The target is a spore coat protein U-like protein from Arenicella, possibly a single domain of it: MKHFSKISATFCASLLLSNAAFSATDSDTFEVRVLVADSCEIVANDLDFGTYDPLDAVPLLSAISTIDVECTLLTPFDVGIDAGQNGTGVADRKMIKDGSTETLDYTLGCVLSLPVASAILTNCATNWGNSPGVLGVGGDTFFGLGLGTLVGPLPIVMSGTIALGQDVPTGTYRDNPVTATVTF

The starting design is a 68-residue minibinder: MSEEAEKELEEKLRELRKQFREAEKKMEKKMKEHGLSPSESKRVKEFFREVERYVIKVVIEKNEEKNQ

A model of the two together, with the target as the first chain:
């Protein structure tokens, strides 16, 4: 009896609230989030000097390639190049003759003047190296800022040079691998 | 039509300038952390401005090509 009376009173109150609460609502909030991370991609293109004639009267043989870098907008980056496989450092790069121990000296440098004047802050024009500075101050790498996806990839021009007068045996000379690294 | 295209471009540029301001603050913090000299800091800031001008130029040029 006592328990039925309490249940009946609760039931009647529930019915009255049902009639009065046609538009009762409850709500809560939540966060939607994403991290857009800094990102870079690099493509290094082969550099081919073609034919080196040590009897040629010209003082230098040069060749051009590109290292293509795309980074998220304003992401600071450095592009470094290792010393290759056959020298003692970035100021002493050598190609080696296939099947031999004979070597041929060459250099790599970056070329100023692309769409961004980043080369003002870079020390890669002479012996492009692999030791970053601080925001382009010091070091021997190419320092840049990401141009974003609206602009797209930055083609960094790489210049190679072989000094003439190197009296070496005939054959094919290469330095492989040479590794370009974007750090961001 | 032309008014809509101008409004869309101006919003892109406003957002880009906002991103440049935020990135500049991060760069200034890094320059302080690494103890760059005043002349070194000035060169980094000048480079940042050159990149800013270039990105804005390309965004404008691409918008003009899109709306031809």
């Amino acid at each position: 009896m006592k328990h039925f009376s309490k249940i009946s009173a609760t039931f009647c109150a529930s019915l009255l609230l049902s009639n009065a609460a046609f538009s009762a609502t409850d709500s809560d909030t939540f966060e939607v989030r994403v991290l857009v991370a800094d990102s870079c991609e690099i493509v290094a293109n082969d550099l081919d000097f073609g034919t080196y004639d040590p009897l040629d009267a010209v003082p230098l043989l040069s060749a051009i390639s590109t290292i293509d870098v795309e980074c998220t907008l304003l992401t600071p980056f450095d592009v470094g190049i290792d010393a290759g496989q056959n020298g003692t450092g970035v100021a002493d790069r050598k190609m080696i003759k296939d099947g031999s121990t004979e070597t041929l000296d060459y250099t790599l440098g970056c070329v100023l003047s692309l769409p961004v004047a980043s080369a003002i802050l870079t020390n890669c024009a002479t012996n492009w190296g692999n030791s970053p500075g601080v925001l382009g101050v010091g070091g021997d790498t190419f320092f840049g800022l990401g141009l974003g996806t609206l602009v797209g990839p930055l083609p960094i021009v790489m210049s190679g040079t072989i000094a003439l007068g190197q009296d070496v045996p005939t054959g094919t000379y290469r330095d492989n691998p040479v590794t370009a690294t974007v750090t961001f | 039509m032309s008014e809509e295209a101008e409004k869309e471009l101006e919003e892109k540029l406003r957002e880009l300038r906002k991103q440049f301001r935020e990135a500049e603050k991060k760069m200034e913090k890094k320059m302080k952390e690494h103890g760059l000299s005043p002349s070194e800091s000035k060169r980094v800031k000048e480079f940042f401005r050159e990149v800013e001008r270039y990105v804005i130029k390309v965004v404008i040029e691409k918008n003009e090509e899109k709306n031809q």

The site on the target is mostly hydrophobic. Its strands supply Leu74, Pro76 and the stretch from Phe143 to Gly146. The surrounding loops add Leu73, the run from Pro115 to Leu121, Val134, Leu135, Val137, Leu147, Leu150 and Val151, along with the acidic Asp38. The binder meets this surface with two helices and the loop that joins them. Every structure and outcome here is computed, and none has been checked by experiment.

The first mutant combines Gln19→Val, Tyr54→Glu and Lys62→Leu. In the starting design, Gln19 on the first helix touches the target's Leu73. On the second helix, Tyr54 lies against the target's Pro115, Val116 and Leu147, and Lys62 hydrogen-bonds to the backbone of Leu150 and Val151. Would this set count as affinity-maturing? No, predicted affinity erodes badly, and the model cannot place the binder with confidence. Putting a charge on a hydrophobic patch and removing a hydrogen-bond donor are both plausible causes, but the three effects cannot be separated.

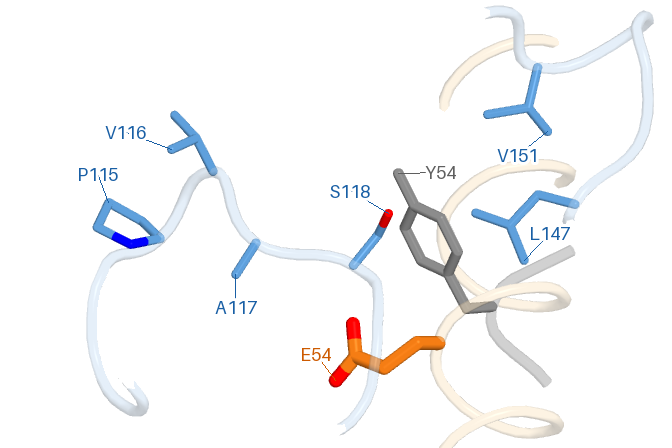
Tyr54→Glu near the target's Pro115, Val116 and Leu147, with the old side chain in gray, the new one in orange and target residues in blue. In every panel, a dashed line is a polar contact in that particular model; the text goes by what most predictions agree on, which may be fewer bonds.

Is binding better after Tyr54→Trp alone, which puts a larger ring at the contact with Pro115, Val116 and Leu147? It is predicted to be far worse. Tryptophan keeps Pro115 and Leu147 and reaches Val151, but it lets go of Val116, and the binder's neighboring Val55 loses the target's Leu73 and Leu147. The double ring is probably too bulky to fit without disturbing how the helix sits.

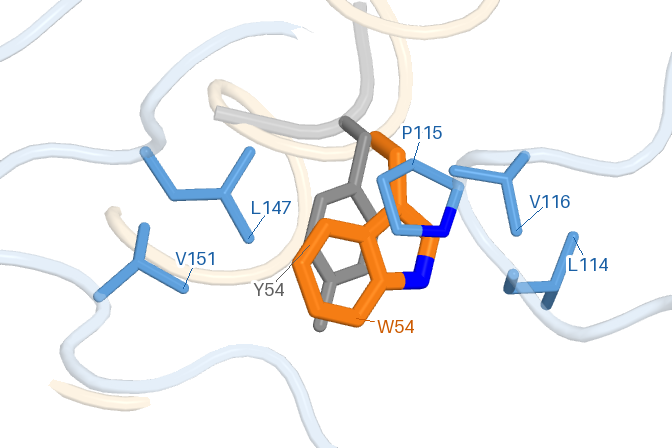
Tyr54→Trp with the target's Pro115, Val116, Leu147 and Val151.

The binder's Phe47, on the second helix, nestles between the target's loop residues Val116, Ala117, Ser118 and Leu121 and its strand residues Phe143, Gly144 and Leu145. With Phe47→Gln, would the binder hold on more firmly? No, much less firmly, according to the model. Glutamine retains only the contact with Phe143. A flexible, polar side chain seems a poor replacement for a flat ring in this largely nonpolar pocket.

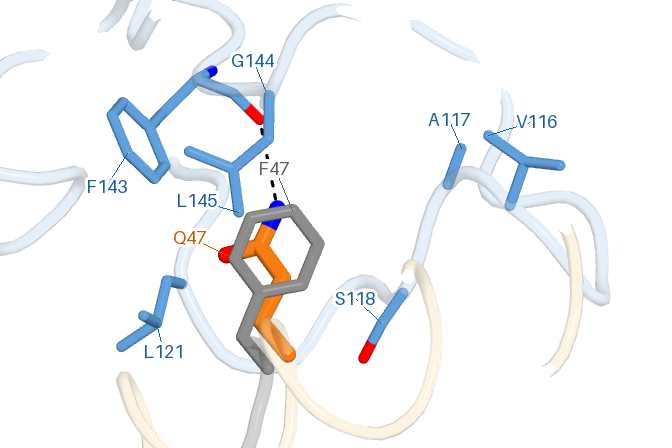
Phe47→Gln among the target's Val116, Ser118, Leu121, Phe143 and Leu145.

Any binding penalty from Gln19→Leu, at the position that touches the target's Leu73? Yes, a large predicted penalty. The new leucine only grazes Leu73 and Leu74. Although leucine looks like a natural partner for those residues, it makes no solid contact with them, and the contacts alone do not explain so large a drop.

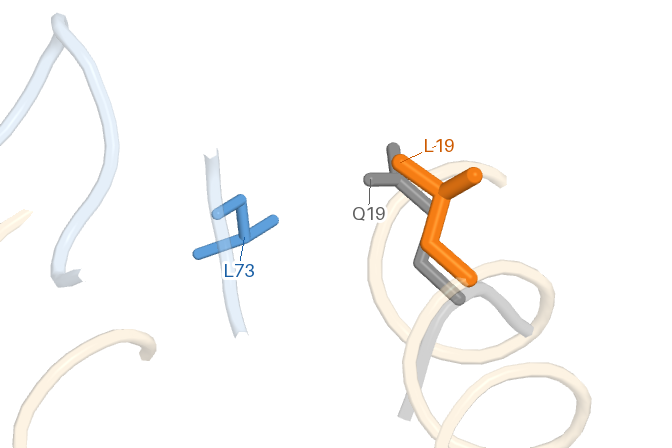
Gln19→Leu beside the target's Leu73.

True or false: Lys62→Arg, replacing the side chain that hydrogen-bonds to the backbone of the target's Leu150 and Val151, would cost the binder some binding. False; predicted binding is retained at about the same level. Arginine makes the same backbone bonds and also rests against Val151. Both side chains are long and end in hydrogen-bond donors, which is probably why either serves. With no clear gain, lysine stays.

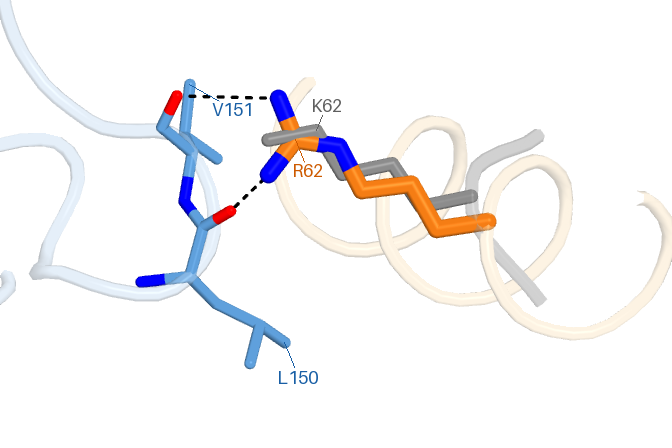
Lys62→Arg with the target's Leu150 and Val151.

Another mutant combines Phe47→Leu, Tyr54→Ala and Val59→Leu. Phe47 fills the pocket by the target's Phe143, Tyr54 covers the Pro115 patch, and Val59 touches Leu150. Do these substitutions mature affinity? No, computed affinity falls steeply, and no reliable bound arrangement emerges. Losing both aromatic rings probably removes much of the contact surface, although no single substitution can be blamed. The starting design is still the best design so far.

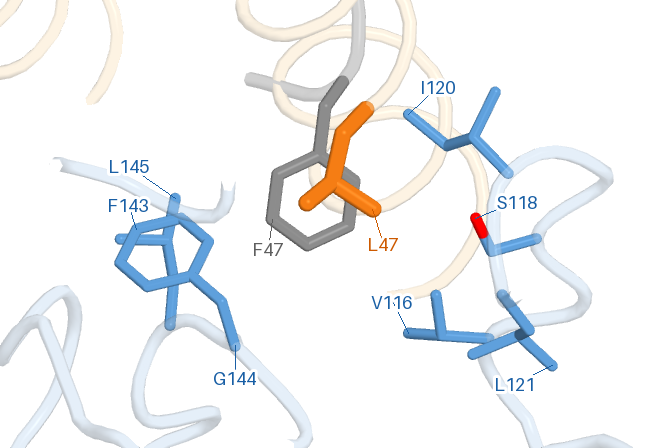
Phe47→Leu among the target's Val116, Leu121, Phe143 and Leu145.

Lys62→Ile puts a branched hydrocarbon where lysine bonds to the backbone of Leu150 and Val151. Is binding better, or not? The prediction is that it is much worse. Isoleucine touches the target's Leu150 but has no way to make the hydrogen bonds. Taken with the arginine result, this suggests that the backbone is the useful partner here, even though the target's side chains are greasy.

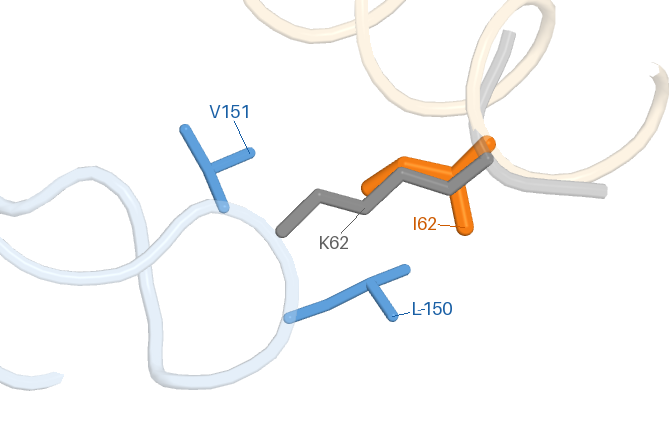
Lys62→Ile with the target's Leu150 and Val151.

Would Phe47→Tyr, adding a hydroxyl to the ring held between the target's Val116 loop and Phe143 strand, give a firmer hold? No, the modelled hold is about as firm as before. Tyrosine keeps Ser118, Leu121 and the strand contacts, gives up Val116 and Ala117, and adds a hydrogen bond to the backbone of Leu145. The new bond may simply offset the lost packing. Phenylalanine is kept.

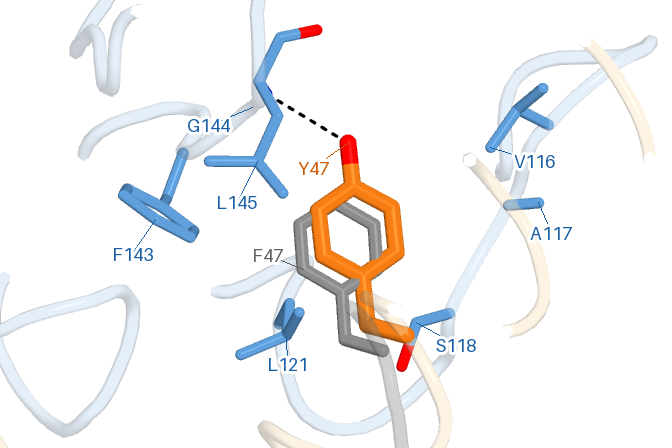
Phe47→Tyr among the target's Val116, Ser118, Leu121, Phe143 and Leu145.

Next come Phe20→Leu, Val51→Thr and Asn67→His together. Phe20, on the first helix, touches the target's Leu74, and Val51, on the second, touches Leu145. Asn67, near the binder's end, has no lasting contact with the target. Any binding penalty from this combination? None; the model predicts a bonus. Leu20 reaches both Leu73 and Leu74, Thr51 adds Leu74 while keeping Leu145, and His67 stays clear of the target. A closer fit around Leu73 and Leu74 may be responsible, but the credit belongs to the set. All three are carried forward in the best design so far.

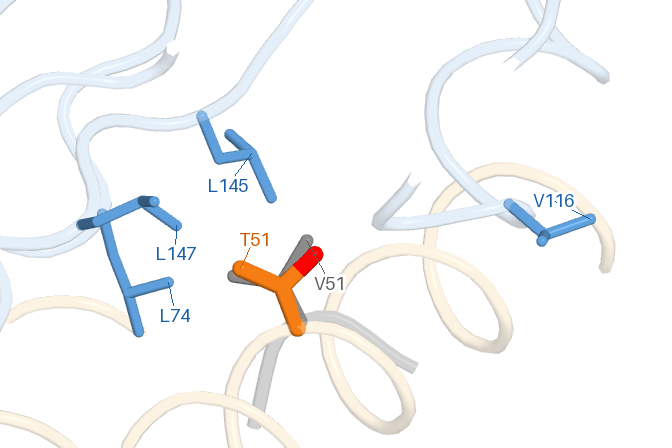
Val51→Thr with the target's Leu74, Val116, Leu145 and Leu147.

On this background, Phe47 contacts the target's Ala117, Ser118 and Phe143 through Leu145, Val59 touches Leu150, and Lys62 keeps its backbone bonds. True or false: Phe47→Val, Val59→Leu and Lys62→Ala together would cost binding. True, a great deal of predicted binding is lost. Val47 touches only Leu121, Phe143 and Leu145, and neither Leu59 nor Ala62 stays in contact with the target. The loss probably reflects some mix of an underfilled pocket and a loosened helix end.

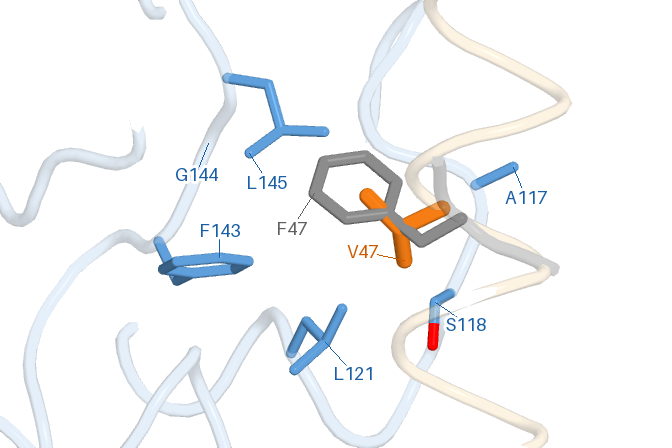
Phe47→Val among the target's Ala117, Ser118, Leu121, Phe143 and Leu145.

The binder's Val55, on the second helix, sits among the target's Leu73, Leu147 and Val151. Would Val55→Phe be an affinity-maturing change? No, it sharply erodes predicted affinity, and the binder's placement becomes uncertain. There are no trustworthy new contacts to inspect, but a space that fits valine may well be too tight for a phenyl ring.

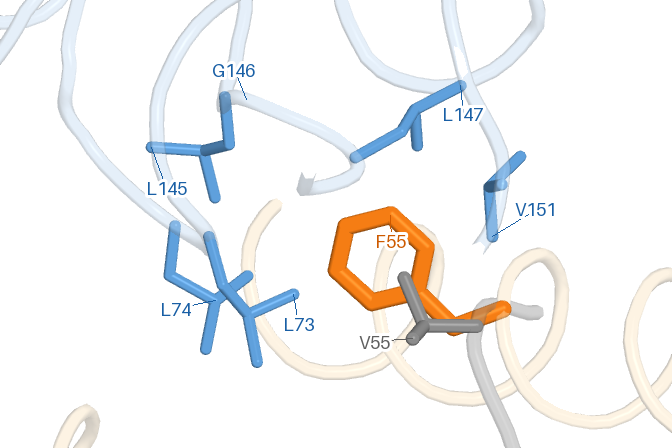
Val55→Phe with the target's Leu73, Leu74, Leu147 and Val151.

In the loop between the binder's helices, Leu36 only brushes the target's Val134 and Leu135. Is binding better after Leu36→His? No, it is computed to be far worse, with no dependable model of the complex. Such light contacts do not account for the result. Leucine may help shape the binder's own turn, or the more polar histidine may sit poorly beside this hydrophobic loop of the target.

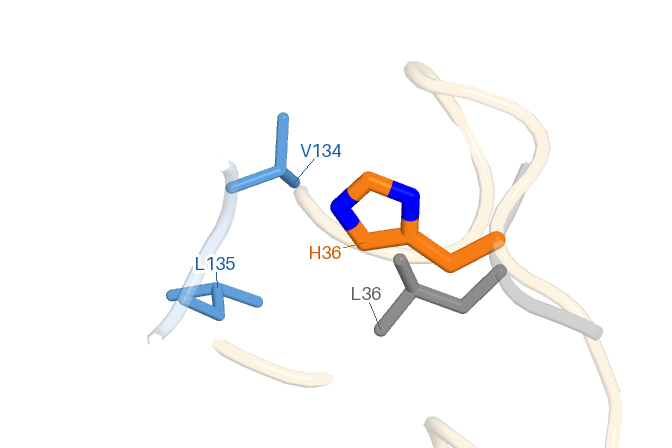
Leu36→His near the target's Val134 and Leu135, with the mutant laid onto the earlier design's pose.

Arg43, early in the binder's second helix, makes no consistent contact with the target. Would the charge reversal Arg43→Asp make the binder hold on more firmly? Yes, more firmly, the model says. Asp43 rests against the target's Ile120, and the binder's adjacent Val44 picks up Leu121. No salt bridge appears, so the shorter side chain may just let this end of the helix settle closer. Aspartate also tends to suit the start of a helix. It joins the best design so far.

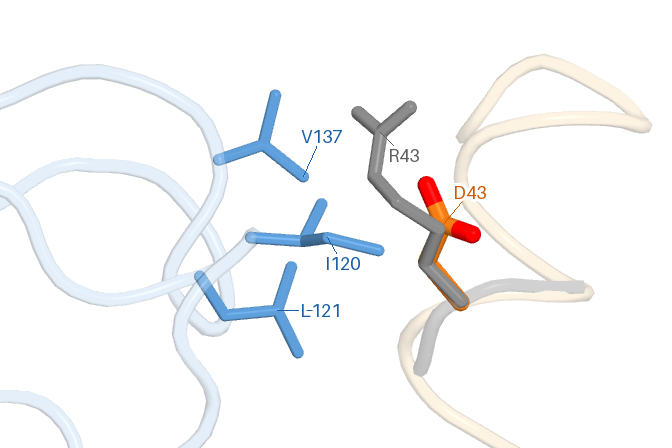
Arg43→Asp with the target's Ile120, Leu121 and Val137.

The binder's Ala23, on the first helix, and Glu52, on the second, both touch the target's Leu74, while Val44 now touches Leu121. Any penalty from combining Ala23→Asn, Val44→Ala and Glu52→Pro? Yes, the predicted penalty is severe, and the model finds no convincing way to dock the binder. Proline in mid-helix is an obvious suspect because it interrupts the backbone hydrogen bonds. A larger polar residue at 23 or a smaller one at 44 could also contribute.

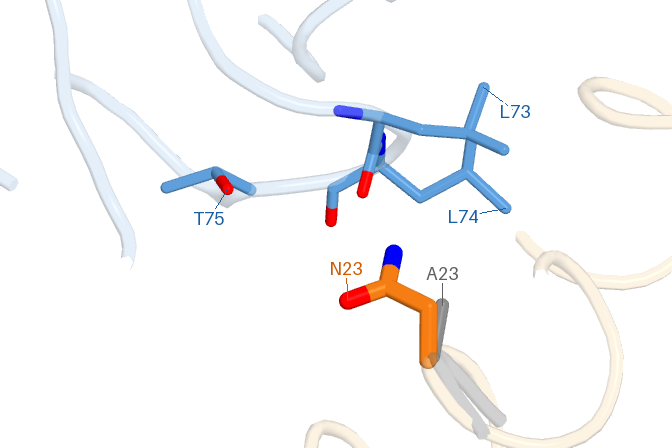
Ala23→Asn near the target's Leu73, Leu74 and Thr75, with the mutant laid onto the earlier design's pose.

In the best design so far, Phe47 spans its whole pocket, from the target's Val116 and Leu121 across to Phe143 and Leu145. True or false: Phe47→Val on its own would cost binding. True, predicted binding is lost, though less dramatically than in the earlier triple mutant containing it. Valine reaches only Ala117, Phe143 and Leu145. Elsewhere, the binder's Tyr54 loses the target's Val116, and its Leu16 loses Leu73. Being hydrophobic is apparently not enough here without the breadth of a ring.

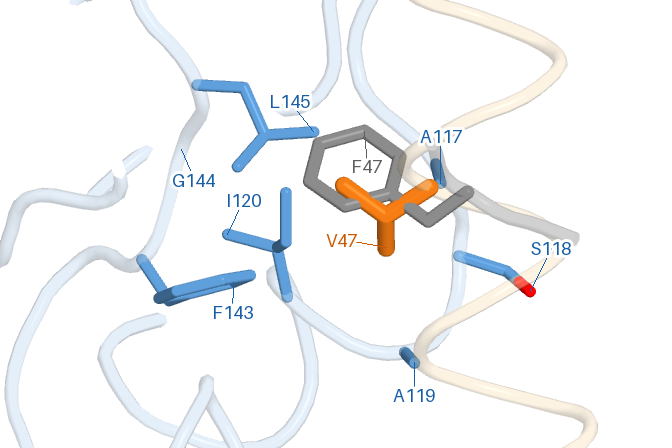
Phe47→Val with the target's Ala117, Ser118, Phe143, Gly144 and Leu145.

One position along, the binder's Phe48 lies against the target's Leu74 and Leu145. Does Phe48→Met mature affinity? Yes, predicted affinity improves. Methionine keeps both contacts, while the binder's Met31 gains the target's Leu135 and Thr51 gains Val116. The binder's Leu16 and Gln19 both come away from Leu73. A slimmer, more flexible side chain may allow the helices to reseat themselves favorably. Met48 is carried into the best design so far.

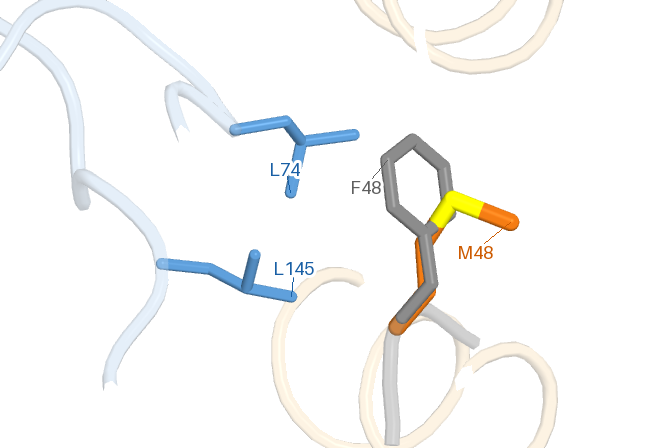
Phe48→Met with the target's Leu74 and Leu145.

Tyr54→Phe removes the hydroxyl from the ring that covers the target's Pro115, Val116 and Leu147. Is binding better, or not? Not better; it is essentially unchanged in the prediction. Phenylalanine makes the same contacts, though the binder's His34 loses the target's Leu135. The single ring seems to do the work here, with little help from the hydroxyl. Tyrosine stays.

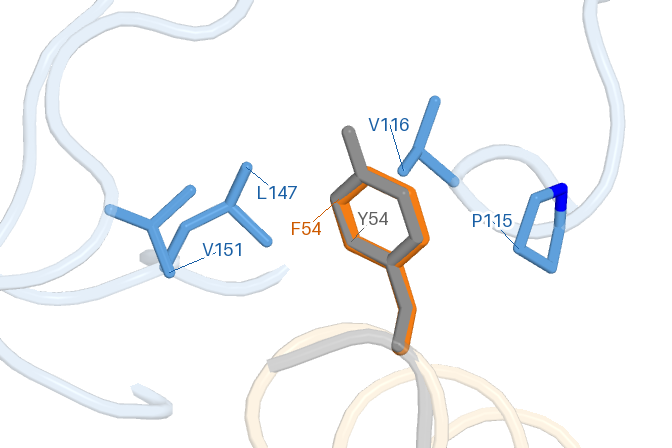
Tyr54→Phe with the target's Pro115, Val116, Leu147 and Val151.

With the accumulated substitutions in place, Phe47 still lies between the target's Val116 loop and Phe143 strand. Would Phe47→Tyr give a firmer hold in this setting? No, it is expected to be about as firm as before. Tyrosine now keeps all of phenylalanine's contacts but shows no hydrogen bond to Leu145. Meanwhile, the binder's Met48 loses Leu145 and Thr51 loses Val116. The pocket appears to accept either ring, and phenylalanine is retained.

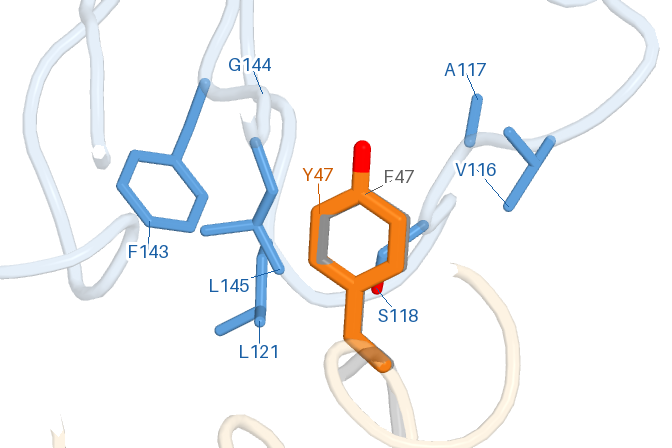
Phe47→Tyr with the target's Val116, Ala117, Ser118, Leu121, Phe143 and Leu145.

The best design overall carries Phe20→Leu, Arg43→Asp, Phe48→Met, Val51→Thr and Asn67→His. It is predicted to bind far better than the starting design, and its interface is modelled with confidence. Its sequence is: MSEEAEKELEEKLRELRKQLREAEKKMEKKMKEHGLSPSESKDVKEFMRETERYVIKVVIEKNEEKHQ

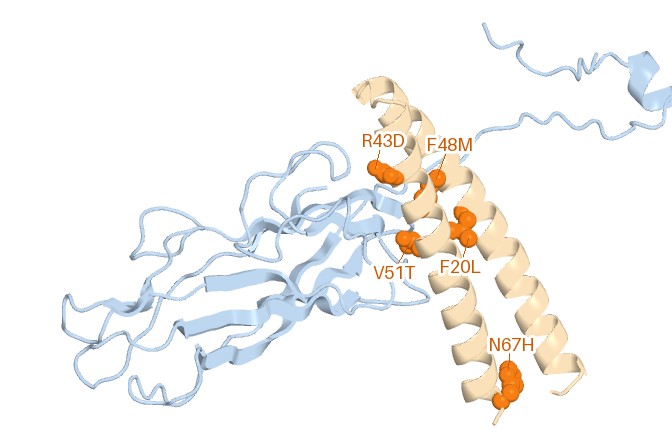
The whole final complex, with the target in pale blue, the binder in pale orange and the side chains that differ from the start as orange spheres.

For this target, the predictions favor a closely fitted hydrophobic face, carried mainly by the binder's second helix. Position 47 does best with phenylalanine or tyrosine in the pocket beside the target's Phe143, and position 54 with either of those rings over Pro115, Val116 and Leu147. Position 55 favors a compact valine. Position 62 needs a long hydrogen-bond donor, lysine or arginine, for the backbone of Leu150 and Val151. Flexible methionine is preferred to phenylalanine at 48, and short aspartate to arginine at 43. Leu20 and Thr51 sit well around the target's Leu74, though their benefit is seen only as part of a set. In the final model, the first helix also covers the target's Pro76 and Leu135 and forms a salt bridge from Lys26 to the target's Asp38.

The predictions argue against small or polar replacements for the ring at 47, extra bulk at 54 or 55, a purely hydrophobic residue at 62, histidine in place of Leu36 and, probably, proline within the second helix. They also disfavor leucine at 19, a reminder that even on this greasy site, more hydrophobic surface is expected to help only where it fits.